Client: The target is a bacterial nuclear transport factor 2 family protein: MSRPLSEILRLENRLMQADQNNDLRAIADLIAEDALISTPLGTTMRKSDVMDALLSAGESFFSRYERSELTLKEYASTIVVNCMIDLENASFSGLYRFTRVWTQIQGGWQVIAGNITARHEVVH

The starting minibinder is: SREERLERIAEYRRELAEFEAAEEEYAREAEERGEDPEEAKARFRALYGAFYLMMVKAKLKKDERALQ

Computed backbone of the complex, before any changes:
């Protein structure tokens, strides 16, 4: 595994832990100021939208956060990450596919784009 | 400005009301099929509301607090 891929695995794990613990500082450090994130409804979230939502959540936001199917693709100074995350909080419960685009800036890595697709399964 | 803040608040309330109306319609259609309308609402929020509703509600609350 290349050094950039190893670093992004570490940062993805840090991001997961930050989401699980509502660690606003860690999330703020990892998301670029001009990042663009698409929601399942097809709307765009900016970094400020993400930070506002986490601030309003207060304590631990997710009661279930289980990542699977993690894939990384390296391209020059960019790494694309795709994974599934099974999420639950007070407002919703579902299975989502995440894509994150990391780029190397000034010796660090930041998420510059993301997309979230709902994979909700109907259970009968 | 205060005017810009009030305009944003109105927009967020409209967005939430529109989502709520769509959610209720989805639930009524599910009930007509014999499904539990509350389970239908949960599915609707999972498919369409996840992250989006969280964002809009947070922005609304932030702007409402700033008026007080």
């Amino acid at each position: 595994m290349s050094r950039p891929l190893s670093e992004i695995l570490r940062l993805e794990n840090r991001l997961m832990q930050a989401d699980q613990n509502n660690d606003l500082r860690a999330i703020a450090d990892l998301i670029a100021e001009d990042a663009l994130i698409s929601t399942p409804l097809g709307t765009t979230m900016r970094k400020s939208d993400v930070m506002d939502a986490l601030l309003s959540a207060g304590e631990s936001f997710f009661s279930r956060y289980e990542r699977s199917e993690l894939t990384l693709k390296e391209y020059a100074s960019t790494i694309v990450v795709n994974c599934m995350i099974d999420l639950e909080n007070a407002s919703f419960s579902g299975l989502y596919r995440f894509t994150r685009v990391w780029t190397q800036i000034q010796g660090g890595w930041q998420v510059i784009a993301g997309n979230i697709t709902a994979r909700h399964e109907v259970v009968h | 400005s205060r005017e810009e803040r009030l305009e944003r608040i109105a927009e967020y309330r409209r967005e939430l009301a529109e989502f709520e109306a769509a959610e209720e319609e989805y639930a009524r259609e599910a009930e007509e099929r014999g499904e539990d309308p509350e389970e239908a609402k949960a599915r609707f929020r999972a498919l369409y509301g996840a992250f989006y509703l969280m964002m809009v509600k947070a922005k609304l609350k932030k702007d409402e607090r700033a008026l007080q």

Consultant: Every structure and effect on binding here comes from prediction, so treat each as a plausible estimate rather than a measurement.

Client: The first variant combines Leu47Tyr and Lys59Glu. The binder's Leu47 rests on the target's His120, and its Lys59 forms a salt bridge with the target's Asp49. True or false: this variant is predicted to bind less tightly than the starting design.

Consultant: True, far less tightly in the prediction, with no reliable placement on the target. Glutamate would put a negative charge beside an aspartate, though the tyrosine may share the blame.

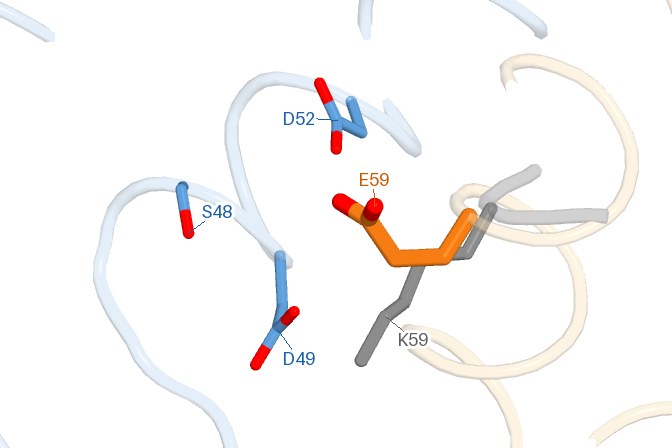
Lys59Glu, overlaid on the earlier pose near the target's Asp49 and Asp52, with the old side chain gray, the new one orange and target residues blue. Here and below, any dashes link polar atoms that lie close in one sampled model; only those that persist from model to model count as bonds in the text.

Client: The binder's Gly49, in its second helix, has no steady target contact. True or false: Gly49Ile would boost predicted affinity.

Consultant: False; predicted affinity drops sharply, and the docking becomes uncertain. No lost contact explains it, but a branched side chain may not fit where this helix ends.

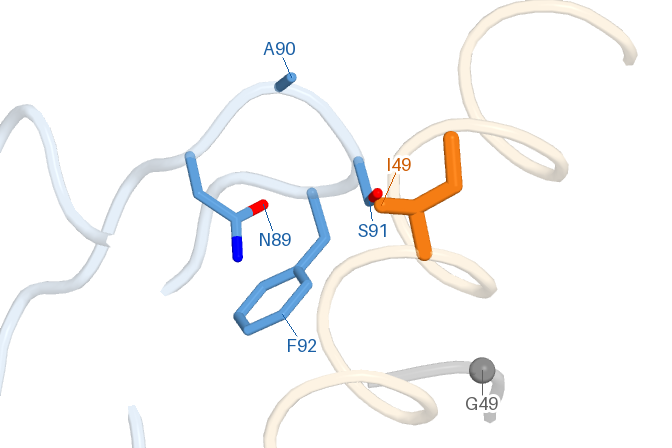
Gly49Ile, overlaid on the earlier pose near the target's Asn89, Ser91 and Phe92.

Client: The binder's loop residue Phe51 nestles among the target's Pro40, Leu87, Phe92, Phe98 and Ile116. Would Phe51Val be expected to raise or lower binding?

Consultant: Lower it, most likely by a lot. No convincing complex emerges. Valine is hydrophobic but probably too short to fill this pocket.

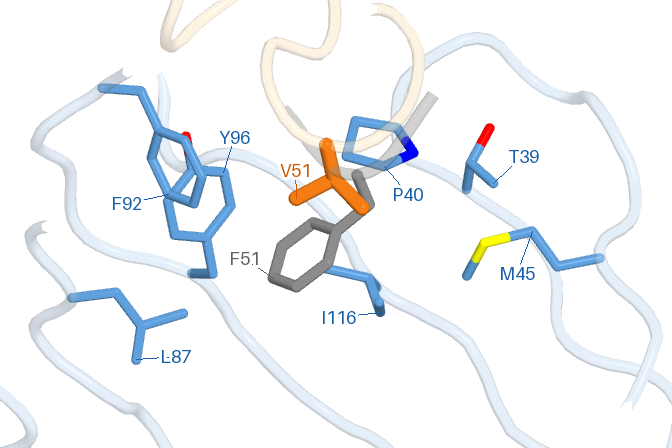
Phe51Val with the target's Pro40, Leu87, Phe92 and Ile116.

Client: The binder's Ala50 lies against the target's Phe92 and Tyr96, and its Met54 against the target's Ala53 and Phe61. After Ala50Trp and Met54Ile, how well is it predicted to bind?

Consultant: Probably less well than before, and its position is uncertain. Tryptophan may crowd the target's rings, or isoleucine may fit poorly; the pair doesn't tell us which.

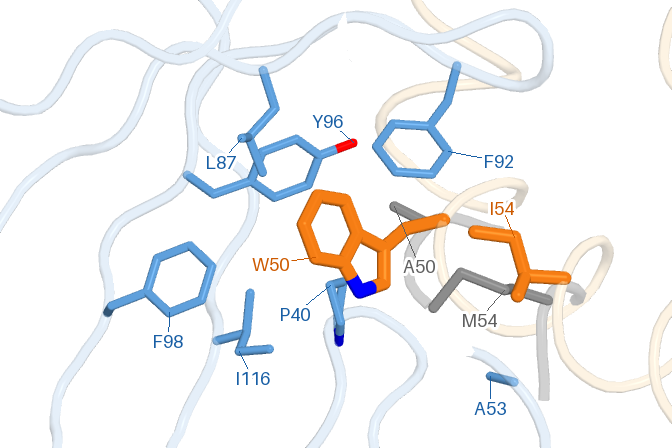
Ala50Trp and Met54Ile with the target's Ala53, Phe92 and Tyr96.

Client: Leu47Phe changes the binder's contact with the target's His120. True or false: this variant is predicted to bind less tightly than the best design so far.

Consultant: True, modelled binding is weaker. The ring keeps His120 and also reaches the target's Ala118, so the contacts don't explain the loss. Touching more is not automatically better.

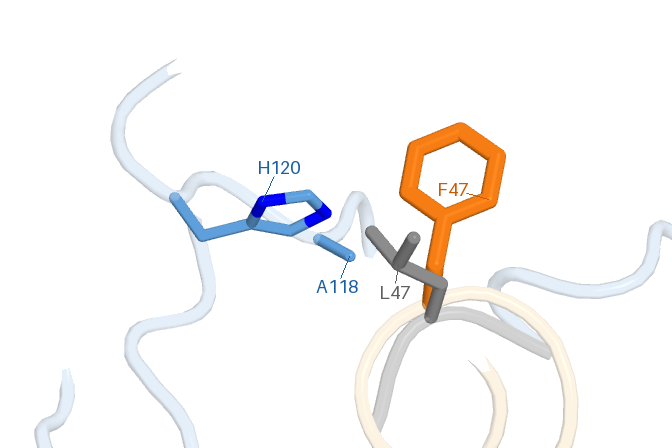
Leu47Phe with the target's Ala118 and His120.

Client: Phe51Tyr adds a hydroxyl to the binder's ring in the hydrophobic pocket. True or false: it would boost predicted affinity.

Consultant: False; predicted affinity falls steeply, with no dependable pose. The pocket may lack room or a hydrogen-bond partner for the hydroxyl. Together with valine, that suggests a need for both the right size and a nonpolar tip.

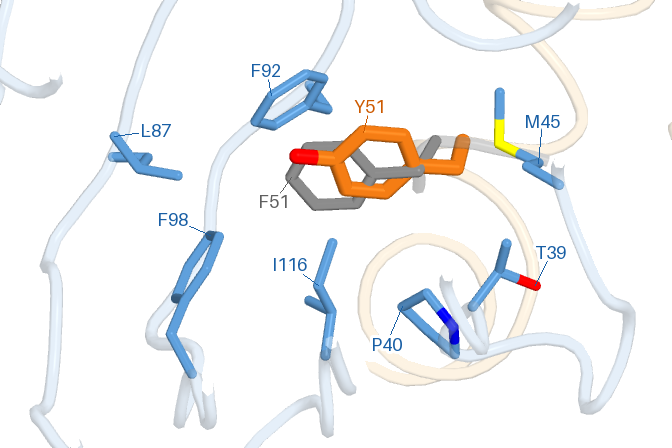
Phe51Tyr with the target's Pro40, Leu87, Phe92, Phe98 and Ile116.

Client: Would Ala50Val, at the binder's contact with the target's Phe92 and Tyr96, be expected to raise or lower binding?

Consultant: Lower it, most likely severely, and the binder finds no clear seat. Alanine seems to suit this spot, but size alone is an incomplete explanation, since the variant containing tryptophan loses less.

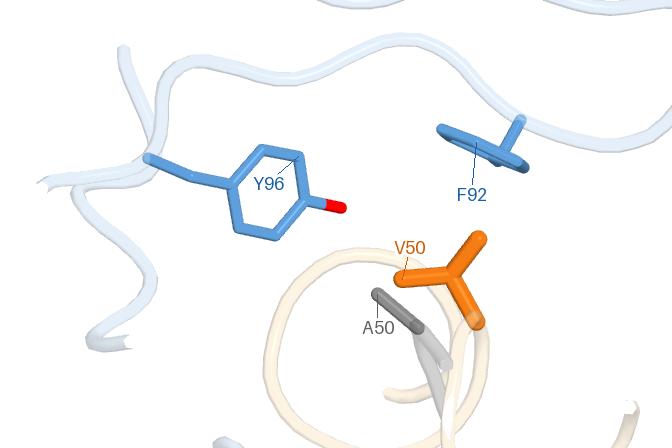
Ala50Val with the target's Phe92 and Tyr96.

Client: In the binder's third helix, Met54 touches the target's Ala53 and Phe61, and Ala58 touches the target's Asp52 and Ala53. After Met54Asp and Ala58Gly, how well is it predicted to bind?

Consultant: Probably better than before; this becomes the best design so far, and both replacements carry forward. The binder's Asp54 keeps methionine's contacts and adds hydrogen bonds to the target's Asn89 and Ser91, while Gly58 only grazes the target's Asp52 and Ser56.

Elsewhere in the binder, Lys57 gains a hydrogen bond to the target's Ser91, and Lys59 a salt bridge to the target's Asp52. The binder's Tyr52 and Lys62 lose their packing against the target's Thr43 and Asp52, respectively. The new polar contacts plausibly help, and glycine may let the helix resettle, but neither replacement can take sole credit.

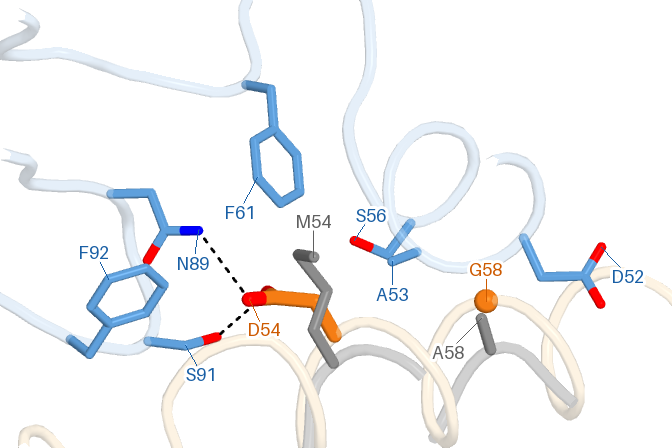
Met54Asp and Ala58Gly with the target's Asp52, Ala53, Ser56, Phe61, Asn89 and Ser91.

Client: The binder's Tyr48 leans on the target's Leu41. True or false: the Tyr48Leu variant is predicted to bind less tightly than the best design so far.

Consultant: True, much less tightly in the model, with no trustworthy arrangement. Leucine may be unable to cover Leu41 as a broad ring does.

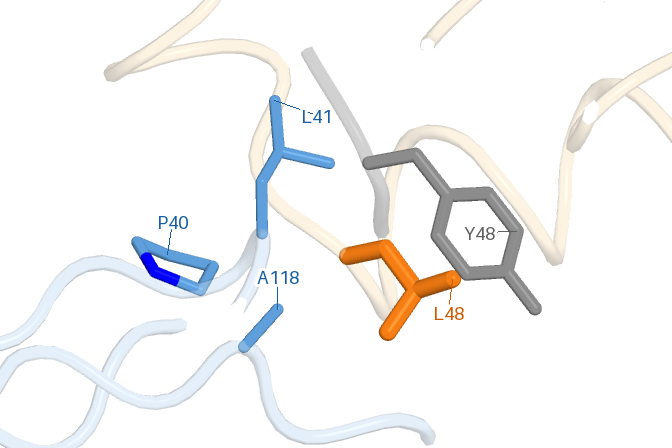
Tyr48Leu with the target's Pro40, Leu41 and Ala118.

Client: The binder's Phe51 fills the pocket, and its Asp54 hydrogen-bonds to the target's Asn89 and Ser91. True or false: Phe51Asp with Asp54Gly would boost predicted affinity.

Consultant: False; predicted affinity plunges, and no clear pose remains. Burying a charge among hydrophobic residues is costly, and glycine has no side chain for those hydrogen bonds. Either could be responsible.

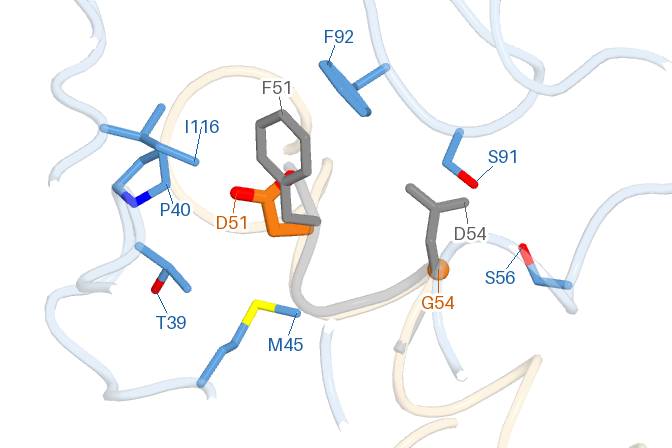
Phe51Asp and Asp54Gly, overlaid on the earlier pose near the target's Pro40, Ser91, Phe92 and Ile116.

Client: The backbone of the binder's Ala46 hydrogen-bonds to the target's Tyr96, and its Gly58 skims the target's Asp52 and Ser56. Would Ala46Glu with Gly58Thr be expected to raise or lower binding?

Consultant: Lower it, most likely by a wide margin, leaving the docking unresolved. Glutamate may sit badly by the target's aromatic rings, or threonine may crowd the third helix's approach.

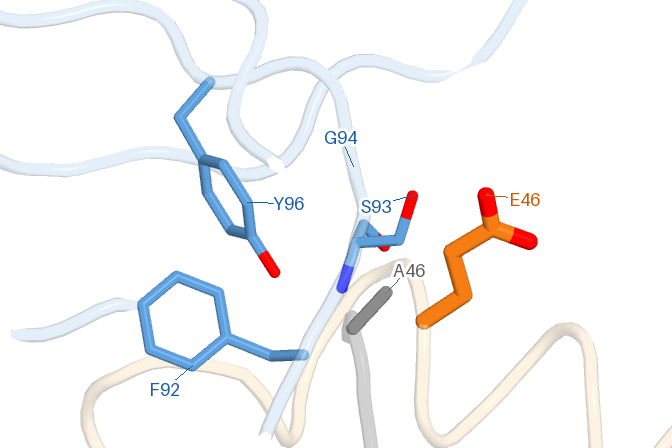
Ala46Glu with the target's Phe92, Gly94 and Tyr96.

Client: The binder's Tyr52 also rests on the target's Leu41. After Tyr52Leu, how well is it predicted to bind?

Consultant: Probably far less well than before, without a credible pose. As at binder position 48, hydrophobicity alone seems insufficient; the two tyrosines may cradle Leu41 together.

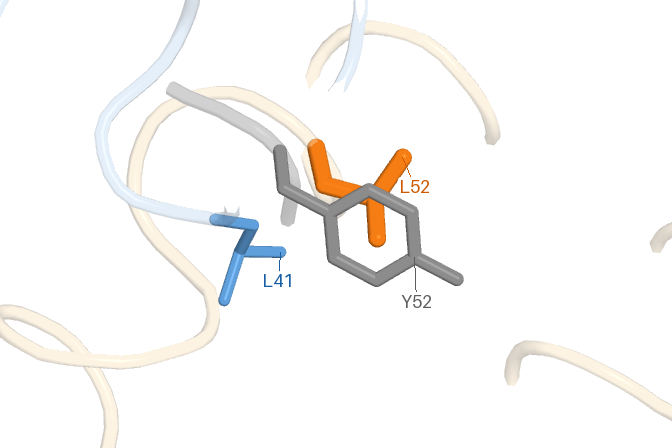
Tyr52Leu with the target's Leu41.

Client: The binder's Arg45 hydrogen-bonds to the backbone of the target's Ser91, and its Ala46 backbone to the target's Tyr96. True or false: the Arg45Gly and Ala46Arg variant is predicted to bind less tightly than the best design so far.

Consultant: True, computed binding is far weaker. The binder's Arg46 keeps the backbone bond and lies against the target's Gly94 and Tyr96, but Gly45 makes no lasting contact. Losing the Ser91 bond may matter, as may glycine loosening the helix, though Arg46 could also contribute.

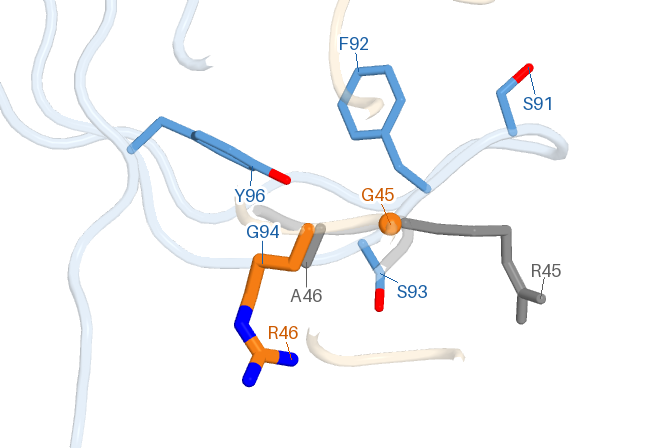
Arg45Gly and Ala46Arg with the target's Ser91, Gly94 and Tyr96.

Client: Glu35, in a binder loop, has no steady contact with the target. True or false: Glu35Gln would boost predicted affinity.

Consultant: False; predicted affinity goes down. Glutamine makes no steady contact either, so the interface offers no explanation.

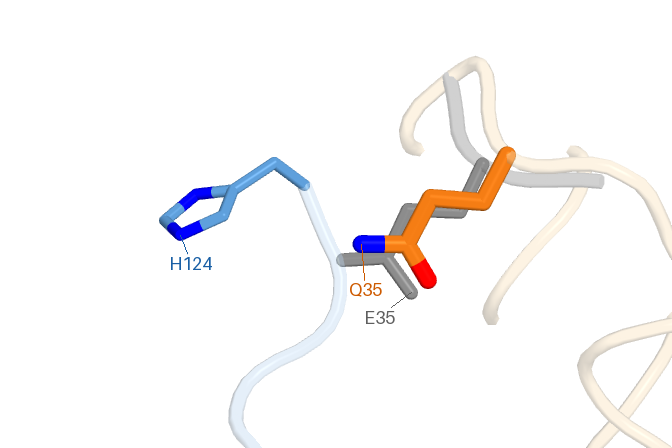
Glu35Gln with the target's His124.

Client: The binder's Leu47 touches the target's His120, and its Lys59 now pairs with the target's Asp49 and Asp52. Would Leu47Tyr with Lys59Tyr be expected to raise or lower binding?

Consultant: Lower it, most likely greatly, with no settled placement. Tyrosine cannot supply those salt bridges. However, both variants changing Lys59 so far include Leu47Tyr, so the effects remain entangled.

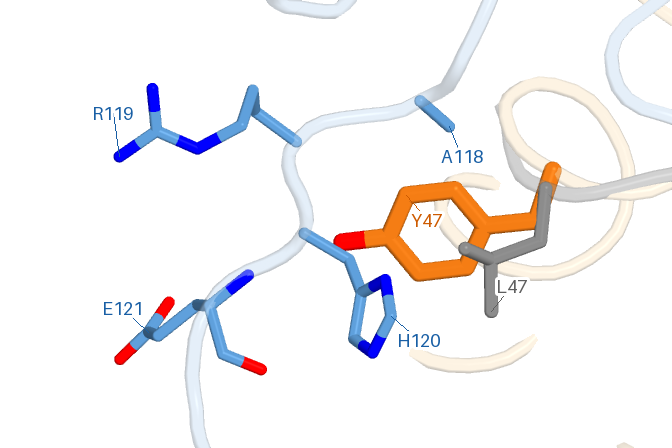
Leu47Tyr, overlaid on the earlier pose near the target's Ala118 and His120.

Client: After Leu47Val alone, at the binder's contact with the target's His120, how well is it predicted to bind?

Consultant: Probably much less well than before. Valine touches the target's Val123 instead of His120. Its shorter reach and poorer helix-forming tendency may both count; since phenylalanine also loses ground, leucine's particular shape seems to suit the position.

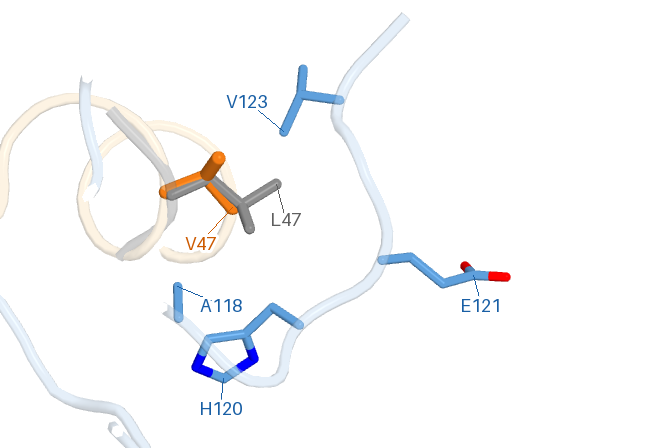
Leu47Val with the target's His120 and Val123.

Client: The binder's Met55 sits against the target's Met45 and Asp49, and its Lys59 bridges the target's Asp49 and Asp52. True or false: the Met55Leu and Lys59Ile variant is predicted to bind less tightly than the best design so far.

Consultant: True, predicted binding is much weaker, and the pose is unreliable. Isoleucine leaves the aspartates without lysine's charge, a likely cost, although leucine may also fit badly.

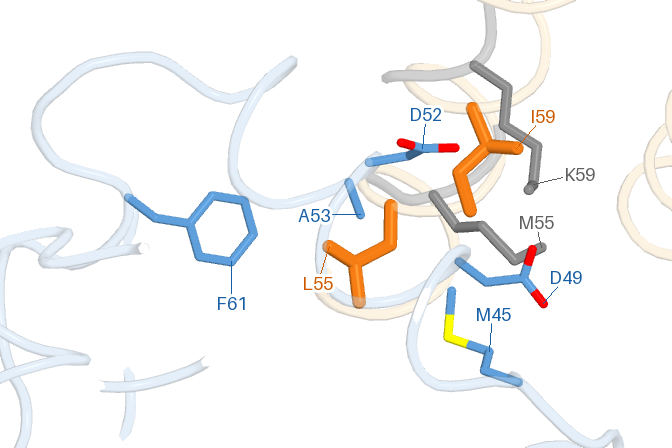
Met55Leu and Lys59Ile with the target's Met45, Asp49 and Asp52.

Client: Met55Ile changes only the binder's residue against the target's Met45 and Asp49. True or false: it would boost predicted affinity.

Consultant: True, predicted affinity goes up, and the replacement is kept. Isoleucine holds both contacts, and the binder's Arg45 now also lies against the target's Phe92. A compact, less flexible side chain may seat the helix better, though its unchanged partners leave the reason uncertain.

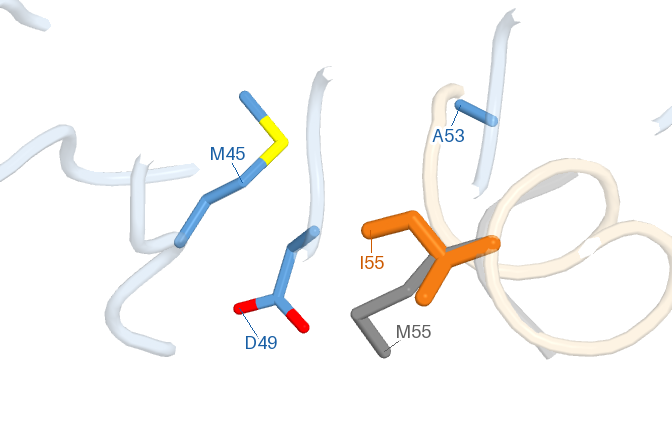
Met55Ile with the target's Met45, Asp49 and Ala53.

Client: Which design is best overall?

Consultant: The one carrying Met54Asp, Met55Ile and Ala58Gly, predicted to bind far better than the start, with a confidently modelled interface: SREERLERIAEYRRELAEFEAAEEEYAREAEERGEDPEEAKARFRALYGAFYLDIVKGKLKKDERALQ

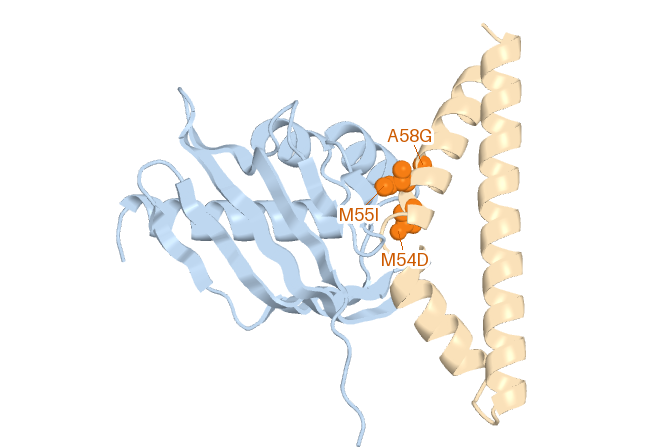
The final complex, with the target pale blue, the binder pale orange and the side chains that differ from the start as orange spheres.

Client: What does this target want from a binder?

Consultant: The predictions favor a hydrophobic center with polar contacts around it. The binder's Phe51 fills the pocket of the target's Pro40, Leu87, Phe92, Phe98 and Ile116. Beside it, they favor alanine at binder position 50, tyrosines at 48 and 52 against the target's Leu41, and isoleucine at 55 against the target's Met45.

At the edges, they favor the binder's Asp54, introduced with Gly58, for hydrogen bonds to the target's Ser56, Asn89 and Ser91. The binder's Arg45 and Lys57 also reach Ser91, and its Ala46 backbone bonds to the target's Tyr96. The target's acidic Asp49 and Asp52 appear to want positive charge, supplied by the binder's Lys59 and Lys62, although Lys59 is never changed alone.

The predictions argue against shrinking Phe51 or making it polar, swapping either tyrosine for leucine, putting branched residues at binder positions 49 or 50, and probably removing Lys59's charge. They also favor keeping the binder's Glu35 and Leu47, even though neither has a steady target contact in the final complex.